Student: Which surface of the target, a response regulator from Hyphomicrobiales, does this antibody Fv cover?

Target: MTQSVPLLVVEDEALLLLDVQDGLEGAGYAVLGAASGREALALMDIHLDSIRALVTDIDIGSDSITGWDLAQRAREAKPHLPVIYMTGASADQWTSRGVPHSVLLHKPFASAQLITAVSQLLNSSTDIAAGPGTE

Starting heavy chain (HC) and light chain (LC): VH: QVQLKQSDAELVKPGASVKISCKASGYSFTLGLSHWVKQKPEQGLDWIGYIFLDDGEAKYNEKFKDKVTLTADKSSSTASMHLNSLTSEDSAVYFCKRRRGGKVYWGQGTTLTVSS VL: DILMTQSHKFMSTSVGDRVSITCKASQDVYIFLAWYQQKPGRSPKVLIYSASKRHTGVPDRFTGSGSGTDFTLTISNVQSEDLTDYFCQQSKNLLMTFGVGTKLELK

Structure prediction before any mutation:
Amino acid sequence: MTQSVPLLVVEDEALLLLDVQDGLEGAGYAVLGAASGREALALMDIHLDSIRALVTDIDIGSDSITGWDLAQRAREAKPHLPVIYMTGASADQWTSRGVPHSVLLHKPFASAQLITAVSQLLNSSTDIAAGPGTE
Amino acid sequence: QVQLKQSDAELVKPGASVKISCKASGYSFTLGLSHWVKQKPEQGLDWIGYIFLDDGEAKYNEKFKDKVTLTADKSSSTASMHLNSLTSEDSAVYFCKRRRGGKVYWGQGTTLTVSS
Amino acid sequence: DILMTQSHKFMSTSVGDRVSITCKASQDVYIFLAWYQQKPGRSPKVLIYSASKRHTGVPDRFTGSGSGTDFTLTISNVQSEDLTDYFCQQSKNLLMTFGVGTKLELK
Repeated sequence: MTQSVPLLVVEDEALLLLDVQDGLEGAGYAVLGAASGREALALMDIHLDSIRALVTDIDIGSDSITGWDLAQRAREAKPHLPVIYMTGASADQWTSRGVPHSVLLHKPFASAQLITAVSQLLNSSTDIAAGPGTE
Repeated sequence: QVQLKQSDAELVKPGASVKISCKASGYSFTLGLSHWVKQKPEQGLDWIGYIFLDDGEAKYNEKFKDKVTLTADKSSSTASMHLNSLTSEDSAVYFCKRRRGGKVYWGQGTTLTVSS
Repeated sequence: DILMTQSHKFMSTSVGDRVSITCKASQDVYIFLAWYQQKPGRSPKVLIYSASKRHTGVPDRFTGSGSGTDFTLTISNVQSEDLTDYFCQQSKNLLMTFGVGTKLELK
């Protein structure tokens, strides 16, 4: 009844995007999939008010827009939006470039890991959504 | 205060081309999109496509890709729609639409009449 | 393309009534559906987004419901200013599509 929580998922590898979407939809989420940074920006332009989390690859192929940029853009409008980064490479930059309270998943990861990360962040964001000064 | 101003109504002959412009005032969009919508009387709305104002990358509804070309001028915050090879089926009101933060802005609409 | 069907082009009602406008998608659009109101000579105005969420400033008498392929806009206690056009739009895909609209008229 309340299972249609909308997520934006950004992944330029088509088969992985389908796998991530299938997993999250199987867990009851409503998924908007983007295969490029520009496509993700277009979906954000339409859906930012409703999106409850961003799941993004850091390196989005040859696009000049990275997962870092997408997360910062989303957080400018929704400062507490849950963010999960996916990476196949070193996570060296995540400490300095990742938005606060984000999660990093190293590829390959199990669908259950992603679903758990999303669920945990959504629960924490609900608690934190009482206000930025509640800490 | 943000306003989207579209170019004036056009009356043109079949076979001609036309340019409909949409200019933002009150601020500039940095990584904004301009969406375009066609409305024929009593036929509802058709989404035409969108264009990024910064680099001019555009996406089109397949039914309009051979009719419409979208362009953008970042410095003037102007998006334009070019329609070619006009027929009476192109007679409609055309709207541009943009979002800034949480607010959606529509242009006033441009009426195109294609008549011999 | 995802076809959006509004089965009634016209609906008659009276002020104070409750009316429901329906919209059907040809494919699952989940909750990614919006309802627009458009008055003559004006640009469209968003009433409902994400199937059921009321846009800022929209009166409580407007309620959206449904998910997947079947959606309903319900107007309770119809007012005279509500006698105008209503469109559904899916936004599941960036190739967004609209219903042809339903005109609400005085009985």

Tutor: Mainly the helical stretch from R38 to S50, along with strand residues P6 and A30 to L32. Numbering runs sequentially along each chain. All structures and effects here come from computed predictions, and none is confirmed by experiment.

Student: What does L to I at position 94 of LC do?

Tutor: LC L94, in CDR-L3, rests against target E39, A42 and L43. The mutation is predicted to be harmless. Isoleucine reaches the same residues, as its similar size suggests, and the starting design remains the incumbent.

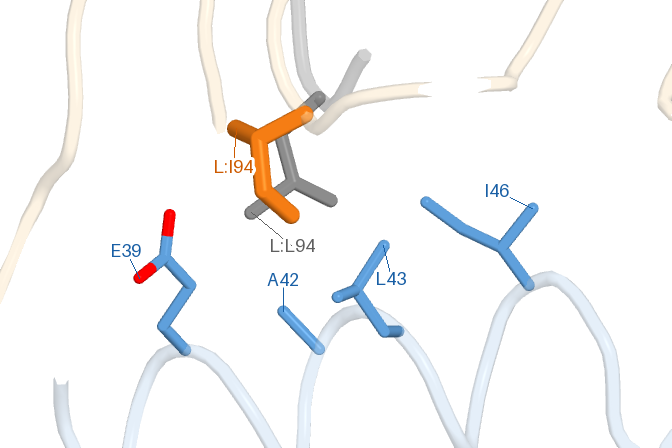
LC L to I at position 94 near target E39, A42, L43 and I46, with the old side chain gray, the new orange and target residues blue. Here and below, any dashes link polar atoms that lie close in one sampled model; the description keeps to bonds found in a majority of the models.

Student: And F to I at position 32 with S to L at position 91, both in LC?

Tutor: LC F32, in CDR-L1, covers target P6, A30, V31, L32 and H47, while the backbone of LC S91 hydrogen-bonds to H47. Predicted affinity falls. LC L91 keeps that bond and adds target I46, but LC I32 loses A30 and V31. The smaller side chain may underfill this largely nonpolar patch, though either mutation could be responsible.

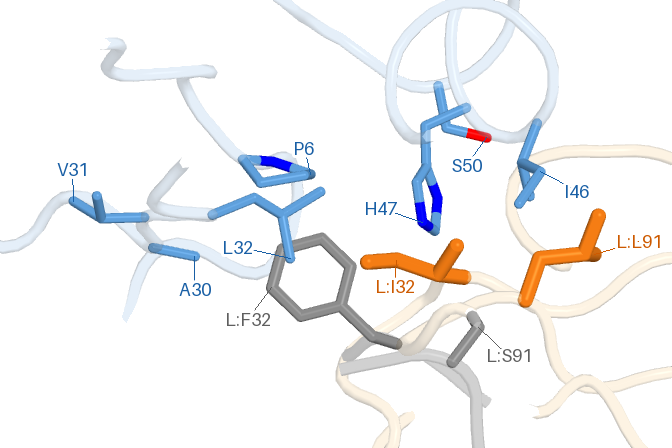
LC F to I at position 32 and S to L at position 91, with target P6, A30, V31, L32 and H47.

Student: Suppose F to I at position 32 comes with L to Y at position 94, again in LC?

Tutor: These residues cover the target's strand patch and its helix around A42, respectively. Computed binding goes down. LC I32 touches only target P6, H47 and S50, and LC Y94 only E39. Both sites appear to lose nonpolar contact.

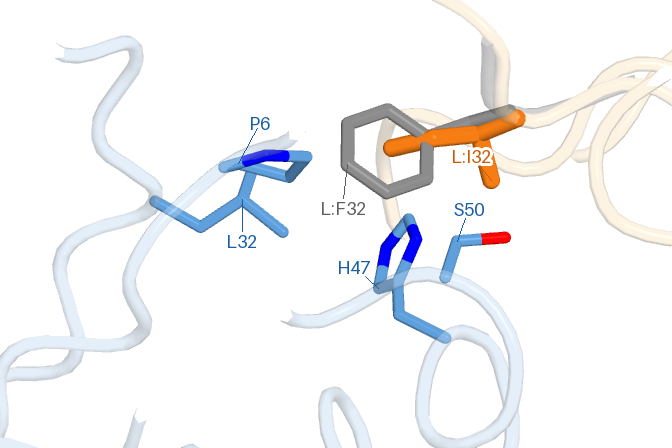
LC F to I at position 32, with the old binder laid onto the new pose, near target P6, L32, H47 and S50.

Student: What about HC E to D at position 57 with LC S to P at position 50?

Tutor: HC E57, in CDR-H2, lies against target R38, and LC S50 hydrogen-bonds to target S50. The prediction is about level. HC D57 forms a salt bridge with R38, while LC P50, lacking a hydroxyl, makes a backbone hydrogen bond to target Q3 instead. Gains and losses may cancel, and the incumbent stays.

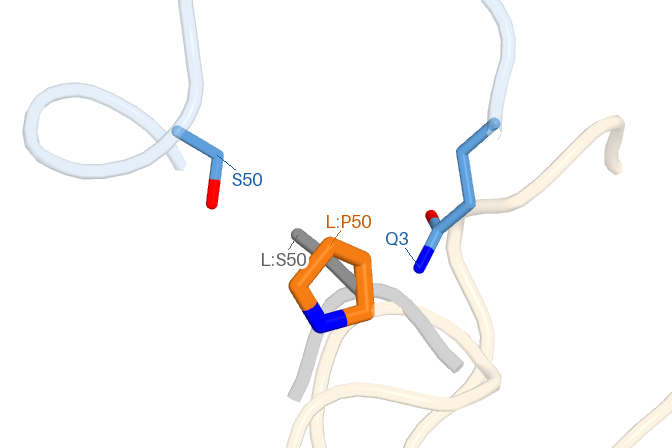
LC S to P at position 50, with target Q3 and S50.

Student: How about HC L to F at position 31 with LC F to R at position 32?

Tutor: HC L31, in CDR-H1, touches target R73, and LC F32 lies across the strand patch. This variant comes out behind in the prediction. HC F31 reaches target L41, I65 and D69, but LC R32 gives up A30 and V31. A charged side chain plausibly suits that patch poorly.

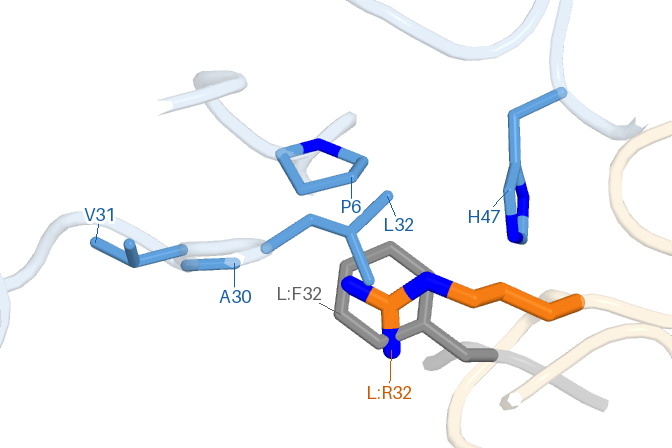
LC F to R at position 32, with target P6, A30, V31, L32 and H47.

Student: And HC L to W at position 33 with LC F to N at position 32?

Tutor: HC L33 meets target A42 and D45 on the helix, and LC F32 covers the neighboring strands. The predicted loss is large. No reliable binding arrangement emerges, so there are no contacts to interpret. Tryptophan might crowd the helix, and asparagine might leave the nonpolar patch uncovered.

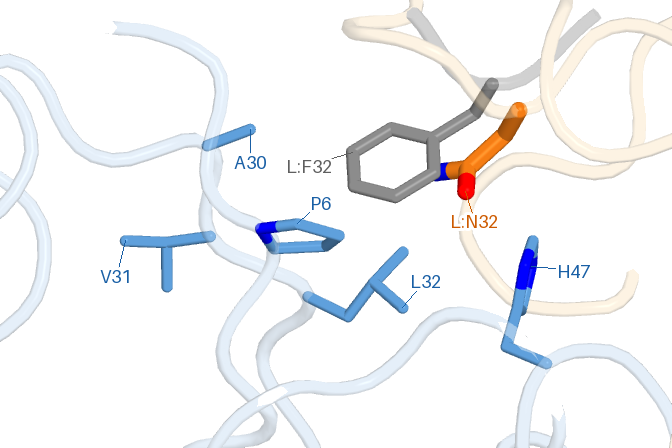
LC F to N at position 32, laid onto the earlier design's pose, near target P6, A30, V31, L32 and H47.

Student: What does S to H at position 91 of LC do alone?

Tutor: The serine, in CDR-L3, bonds to target H47 through its backbone. The mutation is predicted to be harmful. Histidine keeps that bond, adds side-chain bonding to H47 and touches target I46, while HC L33 loses target A42. The contacts don't clearly explain this, though extra bulk could shift the fit.

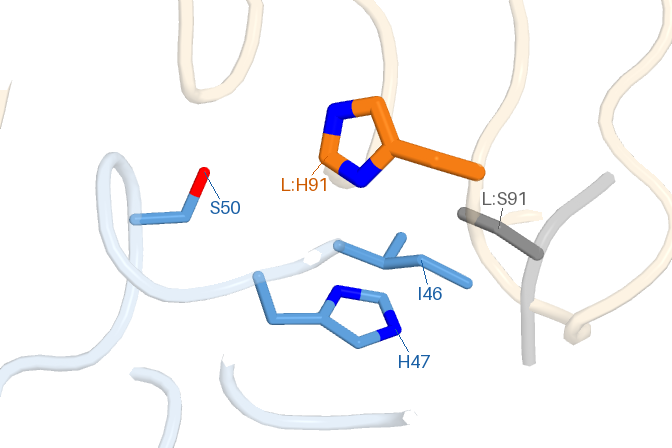
LC S to H at position 91, with target I46, H47 and S50.

Student: And next door, K to R at position 92 of LC?

Tutor: The lysine only grazes target V31 and L32. Computed binding holds steady. Arginine keeps the charge and merely brushes target Q21, L32 and L43, so probably little changes. The incumbent stands.

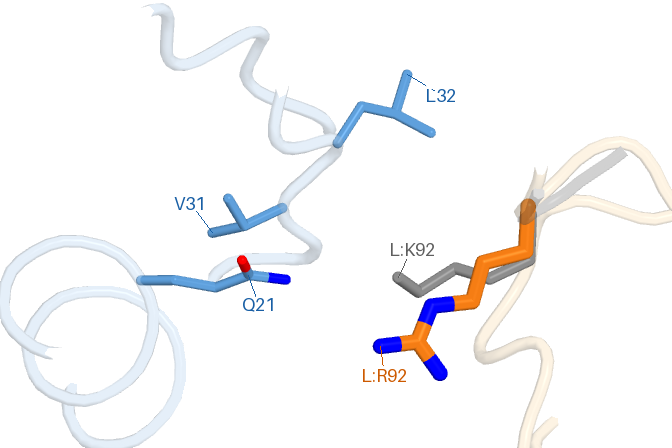
LC K to R at position 92, with target Q21, V31 and L32.

Student: What about HC L to F at position 31 with LC I to P at position 31?

Tutor: The leucine touches target R73, and the isoleucine meets S4, P6 and A30. Predicted affinity is essentially unchanged, so neither is kept. HC F31 stays against R73 and bonds to it through the backbone, while LC P31 touches target Q3 and A30. Both positions seem to tolerate some variation.

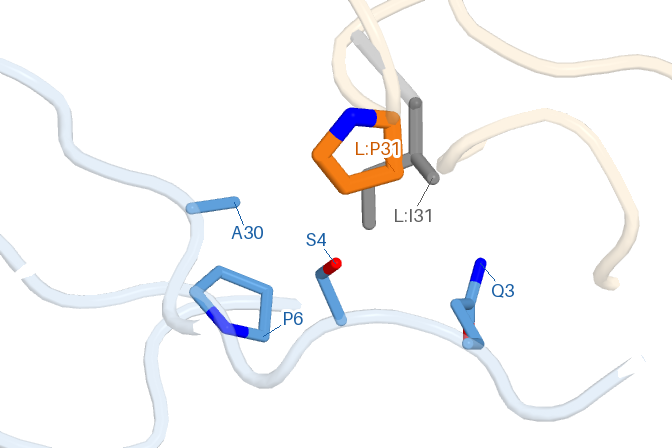
LC I to P at position 31, with target Q3, S4, P6 and A30.

Student: And L to M at position 31 of HC?

Tutor: This again replaces the leucine against target R73. The mutation is predicted to be neutral and isn't carried forward. Methionine just skims target L41 and R73, suggesting that leucine's contact contributes little.

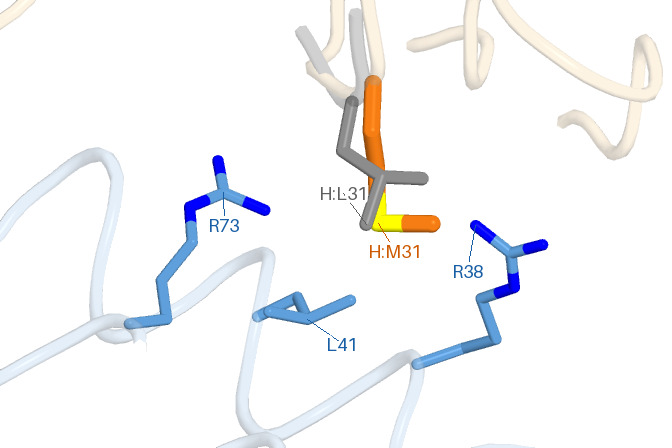
HC L to M at position 31, with target R38, L41 and R73.

Student: What happens with L to R at position 33 and R to N at position 99, both in HC?

Tutor: HC L33 touches target A42 and D45. HC R99, in CDR-H3, bonds to the backbone of D45 and forms a salt bridge with target D49. The result is a predicted loss. HC R33 pairs with D45, but HC N99 retains neither of R99's bonds, and HC H35 loses its hydrogen bond to D45. The new salt bridge apparently cannot replace that network.

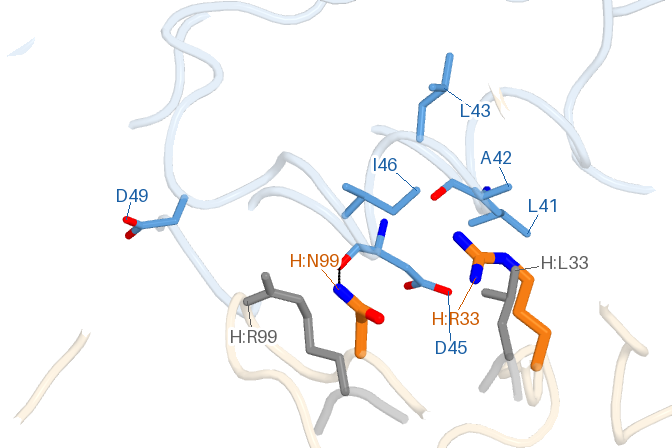
HC L to R at position 33 and R to N at position 99, with target A42, D45, I46 and D49.

Student: And Y to Q at position 30 with F to K at position 32, in LC?

Tutor: LC Y30 leans on target E25, beside the patch under LC F32. Predicted affinity falls. LC Q30 finds no lasting partner, and LC K32 keeps only target L32 and H47. Every variant lacking F32 fares worse, which implicates the ring, though each also carries another mutation.

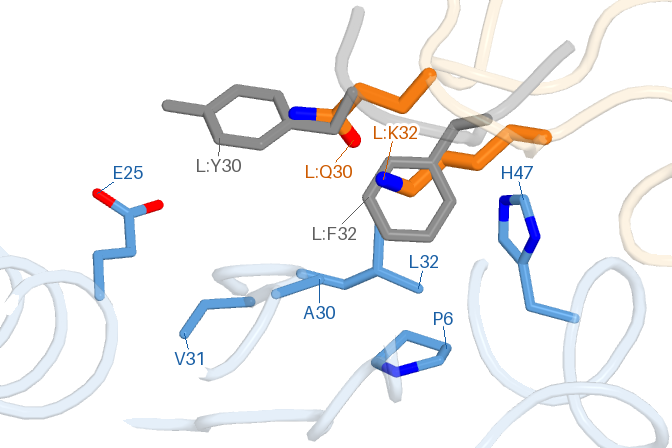
LC Y to Q at position 30 and F to K at position 32, with target P6, E25, A30, V31, L32 and H47.

Student: What about T to K at position 30 of HC?

Tutor: This CDR-H1 threonine has no consistent contact with the target. Computed binding goes up, and the variant becomes the incumbent. Lysine makes no consistent contact either, although LC Y30 gains target A30 and LC S91 adds a side-chain bond to target H47. The cause is unclear; longer-range attraction to the acidic target is one possibility.

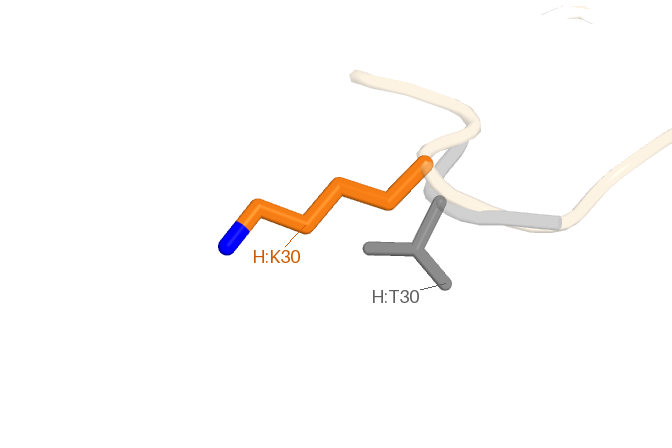
HC T to K at position 30, with no target residue close enough to be drawn.

Student: On that background, what about L to Y at position 31 and G to L at position 102, both in HC?

Tutor: HC L31 now bonds to target R73 through its backbone, and HC G102, in CDR-H3, makes no regular contact. The pair is predicted to be helpful and joins the incumbent. HC Y31 keeps the bond and lies against R73, while HC L102 reaches target L48 and D49. Both probably bury more surface, but their shares can't be separated.

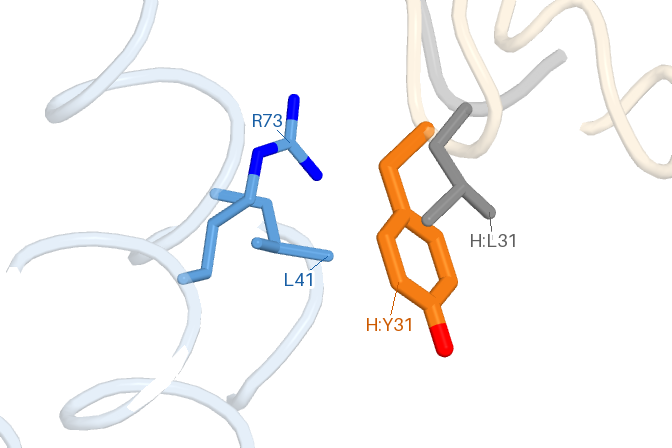
HC L to Y at position 31, with target L41 and R73.

Student: And HC R to Q at position 100 with LC Y to Q at position 30?

Tutor: HC R100 has no stable target partner, while LC Y30 now touches and hydrogen-bonds to target E25. The variant comes out ahead in the prediction and becomes the incumbent. HC Q100 likewise has no partner. LC Q30 bonds to E25 and the backbone of target V31, and touches A30. Its amide may suit this strand edge, but it makes no such contacts alongside LC K32, so context seems to matter, and either mutation could supply the gain.

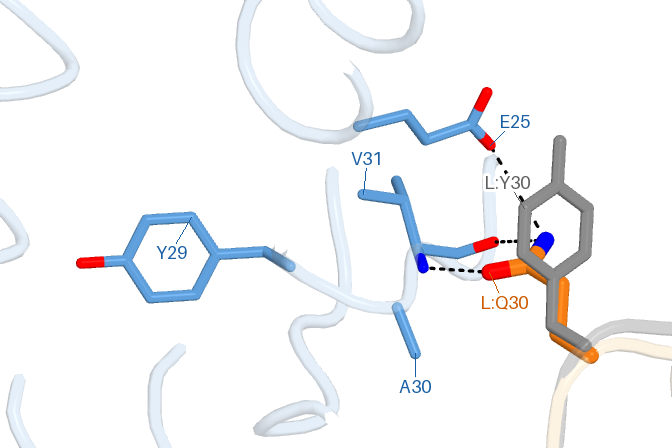
LC Y to Q at position 30, with target E25, Y29, A30 and V31.

Student: What does M to L at position 96 of LC do?

Tutor: The methionine, in CDR-L3, sits against target I46. Predicted affinity hardly moves. Leucine makes the same nonpolar contact, so either seems adequate, and the incumbent is retained.

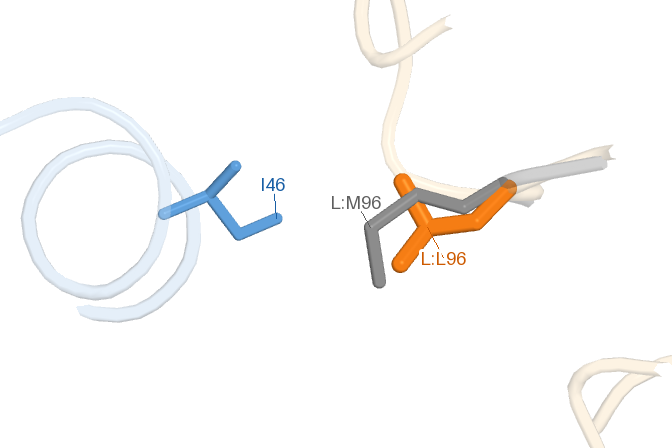
LC M to L at position 96, with target I46.

Student: Which design is best overall?

Tutor: The one carrying HC K30, Y31, Q100 and L102 with LC Q30. Its predicted binding is far better than the start's, and its modelled interface is confident.

Final sequences: VH: QVQLKQSDAELVKPGASVKISCKASGYSFKYGLSHWVKQKPEQGLDWIGYIFLDDGEAKYNEKFKDKVTLTADKSSSTASMHLNSLTSEDSAVYFCKRRQGLKVYWGQGTTLTVSS VL: DILMTQSHKFMSTSVGDRVSITCKASQDVQIFLAWYQQKPGRSPKVLIYSASKRHTGVPDRFTGSGSGTDFTLTISNVQSEDLTDYFCQQSKNLLMTFGVGTKLELK

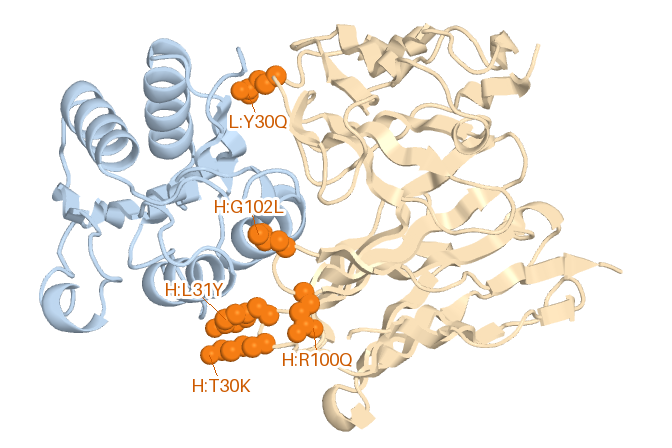
The whole final complex, with the target pale blue, the binder pale orange and side chains that differ from the start as orange spheres.

Student: So what does this target want from a binder?

Tutor: The predictions favor an aromatic ring at LC 32 over target P6, A30 to L32 and H47, a small residue at LC 91, and medium nonpolar side chains at HC 33, LC 94 and LC 96 along the helix. They favor keeping HC H35 and R99 against target D45 and D49, with acidic CDR-H2 residues facing R38.

Around that core, they favor lysine at HC 30 and two combinations: HC Y31 near target R73 with HC L102 near L48, and LC Q30 at the strand edge with HC Q100. They argue against smaller or charged replacements for LC F32 and against bulk at HC 33, LC 91 or LC 94, although only LC H91 is isolated as a cause of predicted loss.